Interviewer: The target is a thioesterase from a Cellvibrionales bacterium: MGLEVSHYDGQSLSLTAPLNLNDNDKGTAFGGSLYCAAVMAGWGYFYLRCLQYNLNEGAPNIVISKSDIEYLAPVDTSIITATCSDADPVIWDGFLSRYQERGKAKVQLSATIMANIDGVEKAAVKFTGTFALIGFTSPTPII

The starting design is a 74-residue minibinder: SSSFGELQAEMLISLSEVVEKNGIGDDSETFKKKLKFFIEILQKYLDEAKKNGNKEMVKKIKKIIKKLIKELKQ

Where do they meet?

Designer: The binder's first two helices lie against a largely hydrophobic patch, including the target's helical residues Met40, Trp43, Tyr47 and Leu51. Beside it are a target strand around Val5 and a loop around Gly58. All structures and effects on binding here are computed, not measured.

Interviewer: The first candidate is L12I, in the binder's first helix, where leucine rests against the target's Trp43 and Tyr47. What happens?

Designer: The mutation is predicted to strengthen binding, and it enters the baseline. Isoleucine touches the same rings, while the binder's Ile24 and Ile41 pick up the target's Gln52 and Ala59. Branching nearer the backbone may seat the helix better.

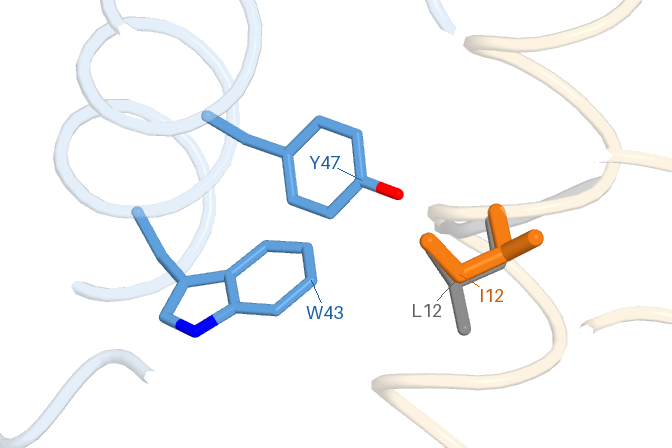
L12I beside the target's Trp43 and Tyr47, with the old side chain gray, the new one orange and target residues blue. The close-ups each come from a single predicted structure, whose polar contacts are dashed; the text follows the consensus of the predictions, so the two can differ.

Interviewer: What about M11L next door? That methionine sits among the target's Leu3, Leu15, Met40 and Trp43.

Designer: Predicted affinity decreases, so Met11 stays. Leucine misses the target's Leu3, and the binder's own Leu15 loses the target's Gly44 and Tyr47, despite small gains elsewhere. The pocket probably suits methionine's longer, more flexible chain.

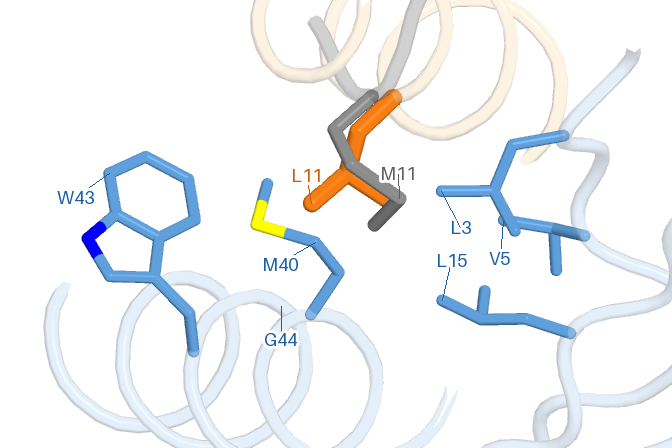
M11L among the target's Leu3, Leu15, Met40 and Trp43.

Interviewer: And V18W, further along the helix, where valine touches the target's Val5 and Tyr8?

Designer: The modelled interaction gets stronger, and Trp18 joins the baseline. It covers the target strand from Val5 through Ser6 and His7 to Tyr8. The broad indole ring likely buries surface that valine leaves exposed.

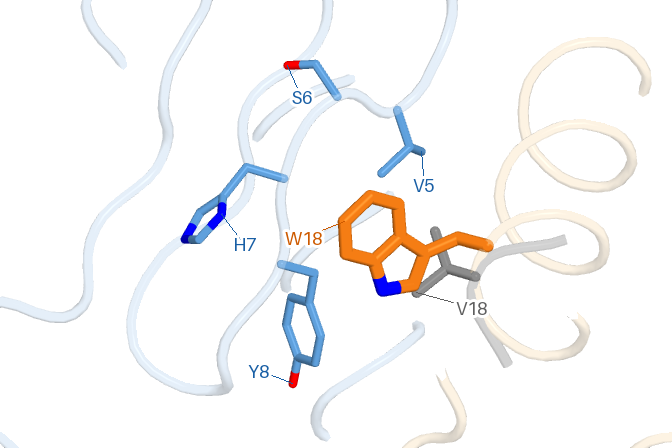
V18W with the target's Val5, Ser6, His7 and Tyr8.

Interviewer: In the second helix, Ile41 touches the target's Ala59. How does I41S fare?

Designer: It is predicted to be beneficial and is carried forward with L12I and V18W. Ser41 lies against the target's Tyr47 and hydrogen-bonds to it. It also bonds to the backbone of the target's Gly58, partly through its own backbone. A small polar residue seems to let the helix approach that loop, and the binder's Phe37 now reaches the target's Cys50 and Asn54.

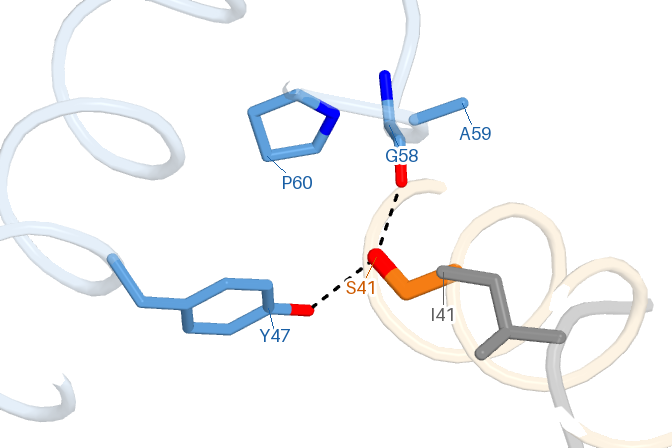
I41S with the target's Tyr47, Gly58, Ala59 and Pro60.

Interviewer: G25P changes a binder loop glycine that has no steady contact with the target. Does it matter?

Designer: It is predicted to weaken binding greatly, so glycine remains. Proline has no lasting contact either, but the binder's Ser41 loses its hydrogen bonds to the target's Gly58. Proline restricts the backbone, so it may reshape the loop and displace the second helix.

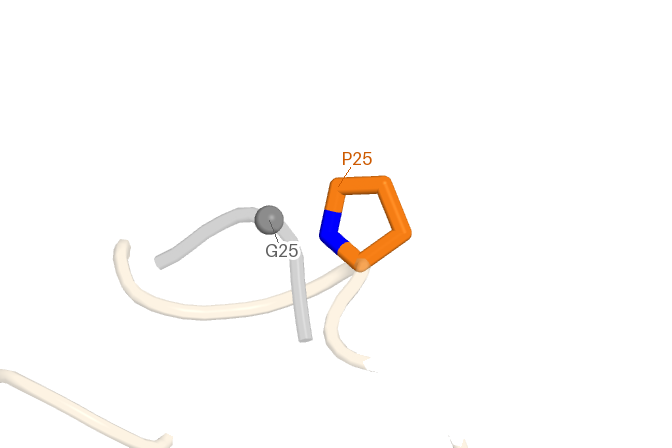
G25P, with the old binder laid onto the new pose and no target residue close enough to draw.

Interviewer: Lys33, in the second helix, has no steady partner on the target. What does K33R do?

Designer: It is predicted to be neutral, and the baseline keeps lysine. Arginine hydrogen-bonds to the backbone of the target's Leu51 and touches Asn54. At this edge, those contacts may only repay the cost of displacing water and immobilizing a long side chain.

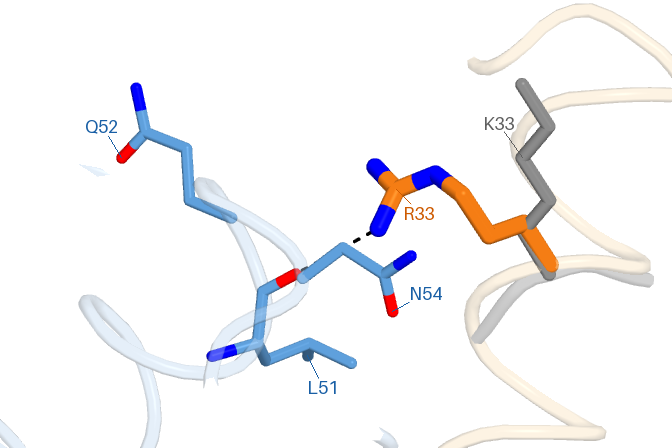
K33R near the target's Leu51, Gln52 and Asn54.

Interviewer: Near the start of the first helix, Phe4 leans on the target's Met40 and Ile64. What about F4M?

Designer: Predicted affinity is essentially unchanged, and the mutation is not adopted. Methionine only grazes the target's Met40, which suggests that the ring's contacts contribute little.

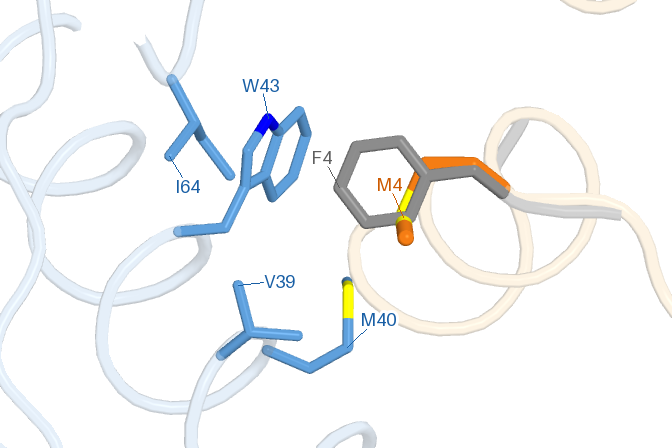
F4M with the target's Val39, Met40, Trp43 and Ile64.

Interviewer: L7R puts a charge one turn along, where leucine meets the target's Met1, Cys36 and Met40. What is the result?

Designer: The modelled interaction holds about steady, and Leu7 stays. Arginine retains the target's Cys36 and Met40 but loses Met1, while the binder's Phe4 leaves the target's Ile64. Arginine's hydrocarbon stem may stand in for leucine, with the charge toward water.

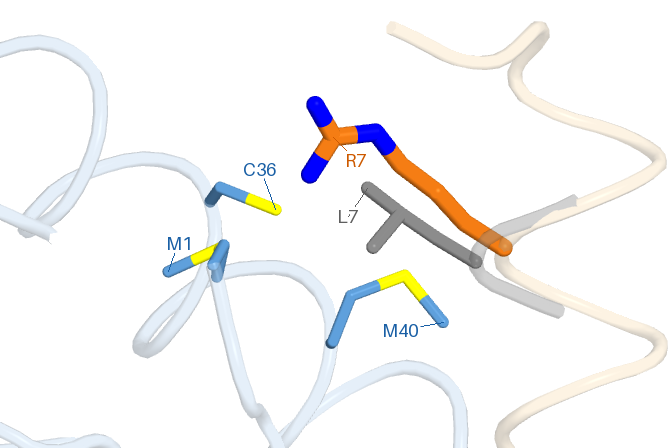
L7R with the target's Met1, Cys36 and Met40.

Interviewer: Phe37, in the second helix, nestles among the target's Tyr47, Cys50, Leu51, Asn54, Gly58 and Pro60. How does F37W compare?

Designer: Predicted affinity decreases sharply, so it is dropped. Tryptophan keeps the target's Cys50, Leu51 and Pro60 and hydrogen-bonds to the Gly58 backbone, but loses Tyr47 and Asn54. The binder's Ser41 also loses its bonds to Gly58. The larger ring probably cannot fit without disturbing its neighbours.

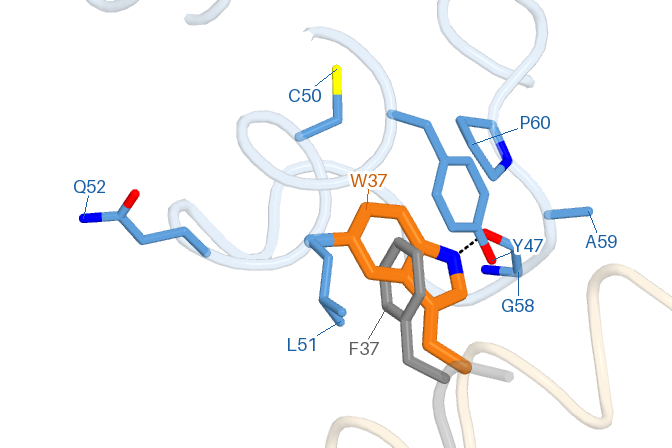
F37W among the target's Tyr47, Cys50, Leu51, Gly58 and Pro60.

Interviewer: I12L restores the original residue where isoleucine touches the target's Trp43 and Tyr47. What happens in the current baseline?

Designer: The reversal is predicted to be deleterious, and Ile12 stays. Leucine now reaches only Tyr47, and the binder's Leu15 trades that same tyrosine for the target's Leu13. Both comparisons favor isoleucine, presumably for its shape, since the two are similarly hydrophobic.

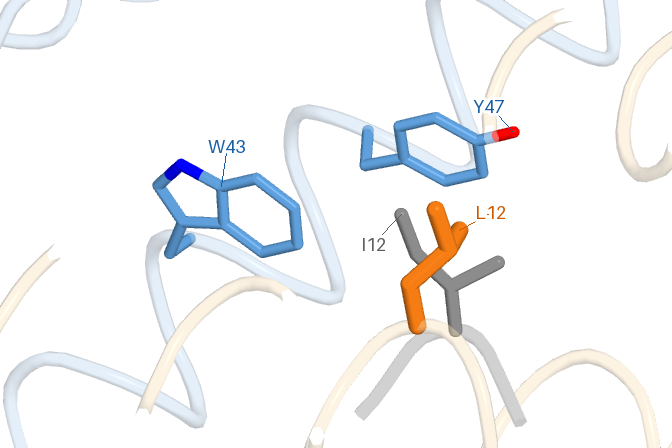
I12L beside the target's Trp43 and Tyr47.

Interviewer: F37G removes the ring that sits between the target's Tyr47, Leu51 and Gly58 loop. What follows?

Designer: The modelled interaction gets weaker, so Phe37 is retained. Glycine makes only a backbone hydrogen bond to Tyr47. The binder's Lys34 loses the target's Leu51, and Ser41 its bonds to Gly58. An empty pocket likely costs packing, and glycine can also loosen a helix.

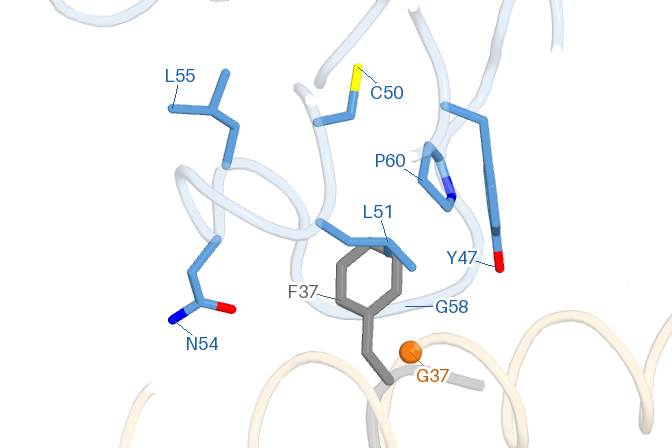
F37G with the target's Tyr47, Cys50, Leu51, Gly58 and Pro60.

Interviewer: Its neighbour Phe38 lies against the target's Tyr47 and Leu51. What does F38Y give?

Designer: It is predicted to weaken binding and is set aside. Tyrosine touches the same residues, so the contacts do not explain the loss. Possibly its hydroxyl is partly buried without a partner.

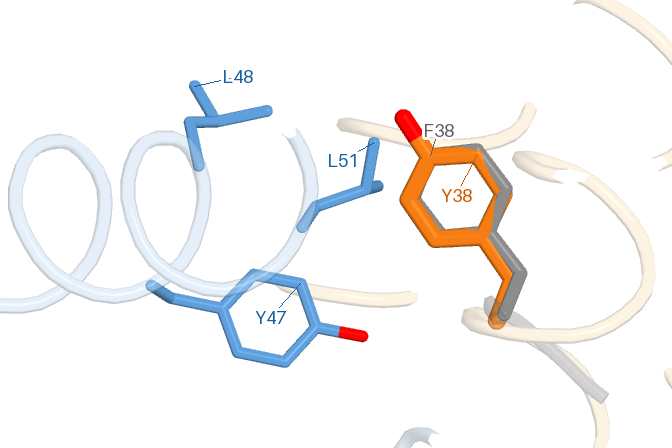
F38Y with the target's Tyr47, Leu48 and Leu51.

Interviewer: In the first helix, Ser14 touches the target's Val5 and hydrogen-bonds to its backbone. And S14Q?

Designer: Predicted binding is about the same, so serine remains. Glutamine preserves those interactions, adds a hydrogen bond to the backbone of the target's Leu3 and touches its Glu4. The extra bond may simply replace one with water.

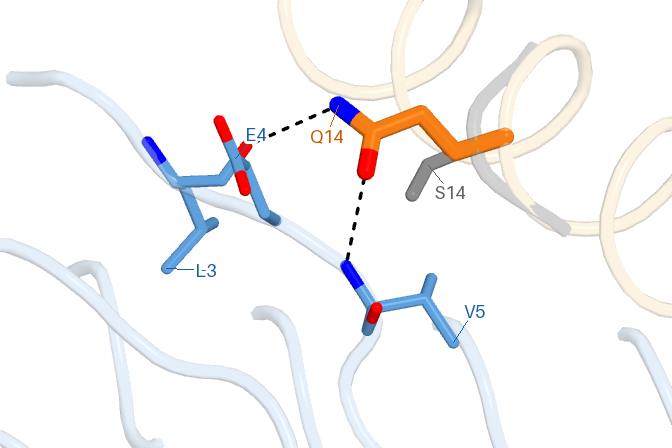
S14Q along the target's Leu3, Glu4 and Val5.

Interviewer: F4E puts an acid in place of the ring that contacts the target's Met40 and Ile64. How does that go?

Designer: It is predicted to be neutral, leaving the baseline as it is. Glutamate makes no steady contact with the target. Together with F4M, this suggests that the position supplies little of the predicted affinity.

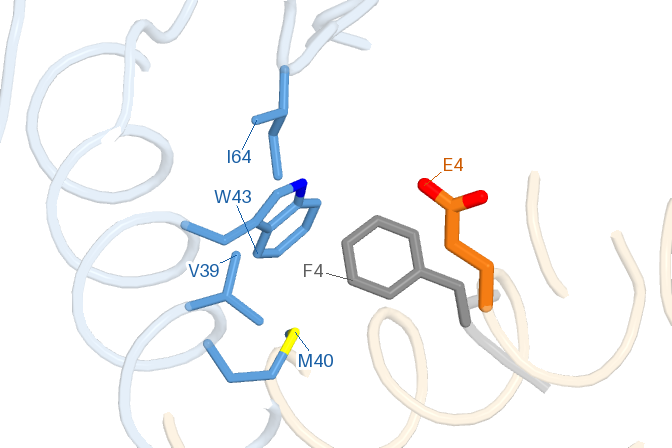
F4E near the target's Val39, Met40, Trp43 and Ile64.

Interviewer: Glu40, in the binder's second helix, touches the target's Gly58. What about shortening it with E40D?

Designer: The modelled interaction hardly changes, and glutamate stays. Aspartate still reaches Gly58, so the extra length seems unnecessary.

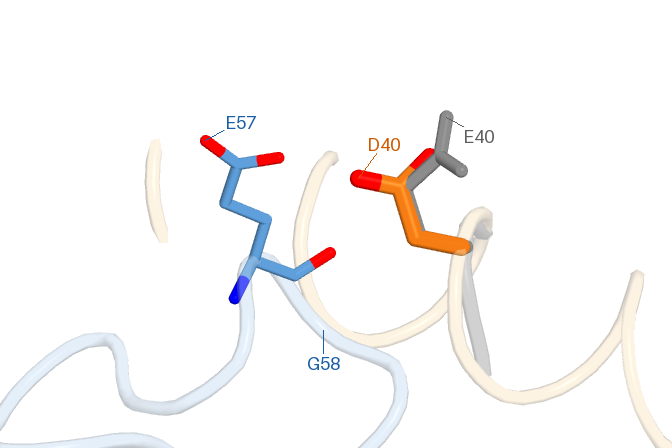
E40D beside the target's Glu57 and Gly58.

Interviewer: F37V puts a small hydrophobic residue where the ring spans the target's Tyr47, Leu51 and Pro60. What is predicted?

Designer: Predicted affinity decreases, and Phe37 stays. Valine reaches only Leu51, while the binder's Glu40 and Ser41 lose their interactions with the target's Gly58. Larger and smaller replacements all break the Ser41 bonds to that loop, so phenylalanine probably both fills the pocket and positions the helix.

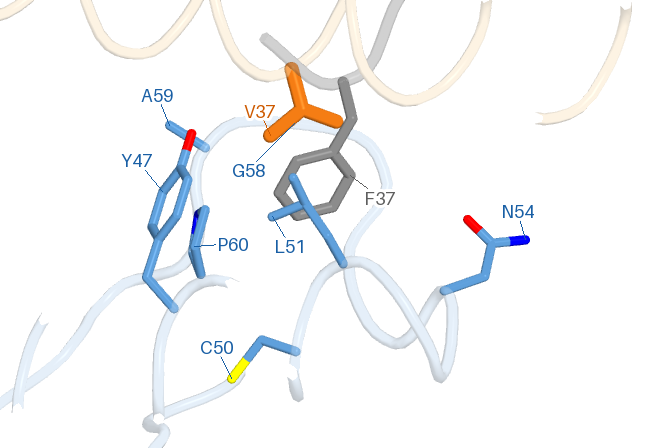
F37V with the target's Tyr47, Cys50, Leu51, Gly58 and Pro60.

Interviewer: E40Q removes the charge from the binder glutamate that touches the target's Gly58. What is the effect?

Designer: It is predicted to be neutral and is not kept. Glutamine touches Gly58 too, so the charge appears to matter as little as the length.

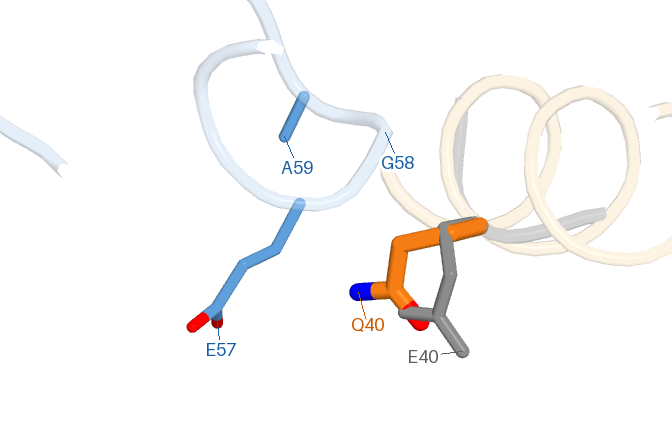
E40Q near the target's Glu57, Gly58 and Ala59.

Interviewer: Which design comes out best overall?

Designer: The one carrying L12I/V18W/I41S. Its predicted binding is far stronger than the starting design's, and its interface is modelled with confidence. Its sequence is: SSSFGELQAEMIISLSEWVEKNGIGDDSETFKKKLKFFIESLQKYLDEAKKNGNKEMVKKIKKIIKKLIKELKQ

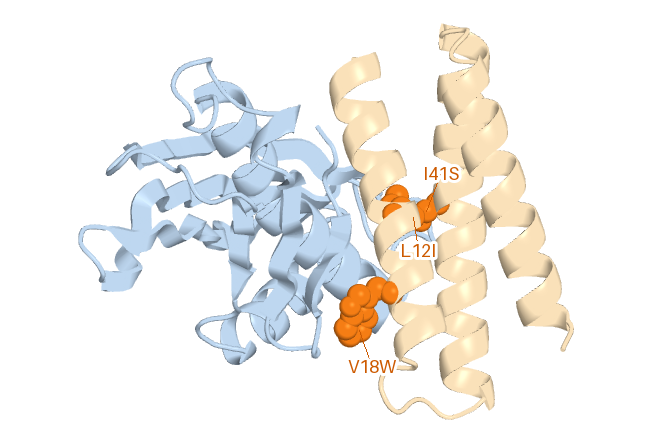
The final complex, with the target pale blue, the binder pale orange and the side chains that differ from the start as orange spheres.

Interviewer: So what does this target want from a binder?

Designer: The predictions favor closely fitted hydrophobic side chains. On the binder's first helix, that means flexible Met11 reaching the target's Leu3, branched Ile12 against its Trp43 and Tyr47, and broad Trp18 over its strand from Val5 to Tyr8. On the second, they favor Phe37 and Phe38 around the target's Tyr47 and Leu51, with small, polar Ser41 hydrogen-bonding to Tyr47 and the Gly58 backbone.

Binder positions 4, 7, 14, 33 and 40 tolerate the substitutions tried, and extra hydrogen bonds at 14 or 33 bring no predicted gain. The predictions argue against leucine at 11 or 12, a hydroxyl on the ring at 38, a larger or smaller residue at 37, and proline at 25, even though that loop position lies off the interface.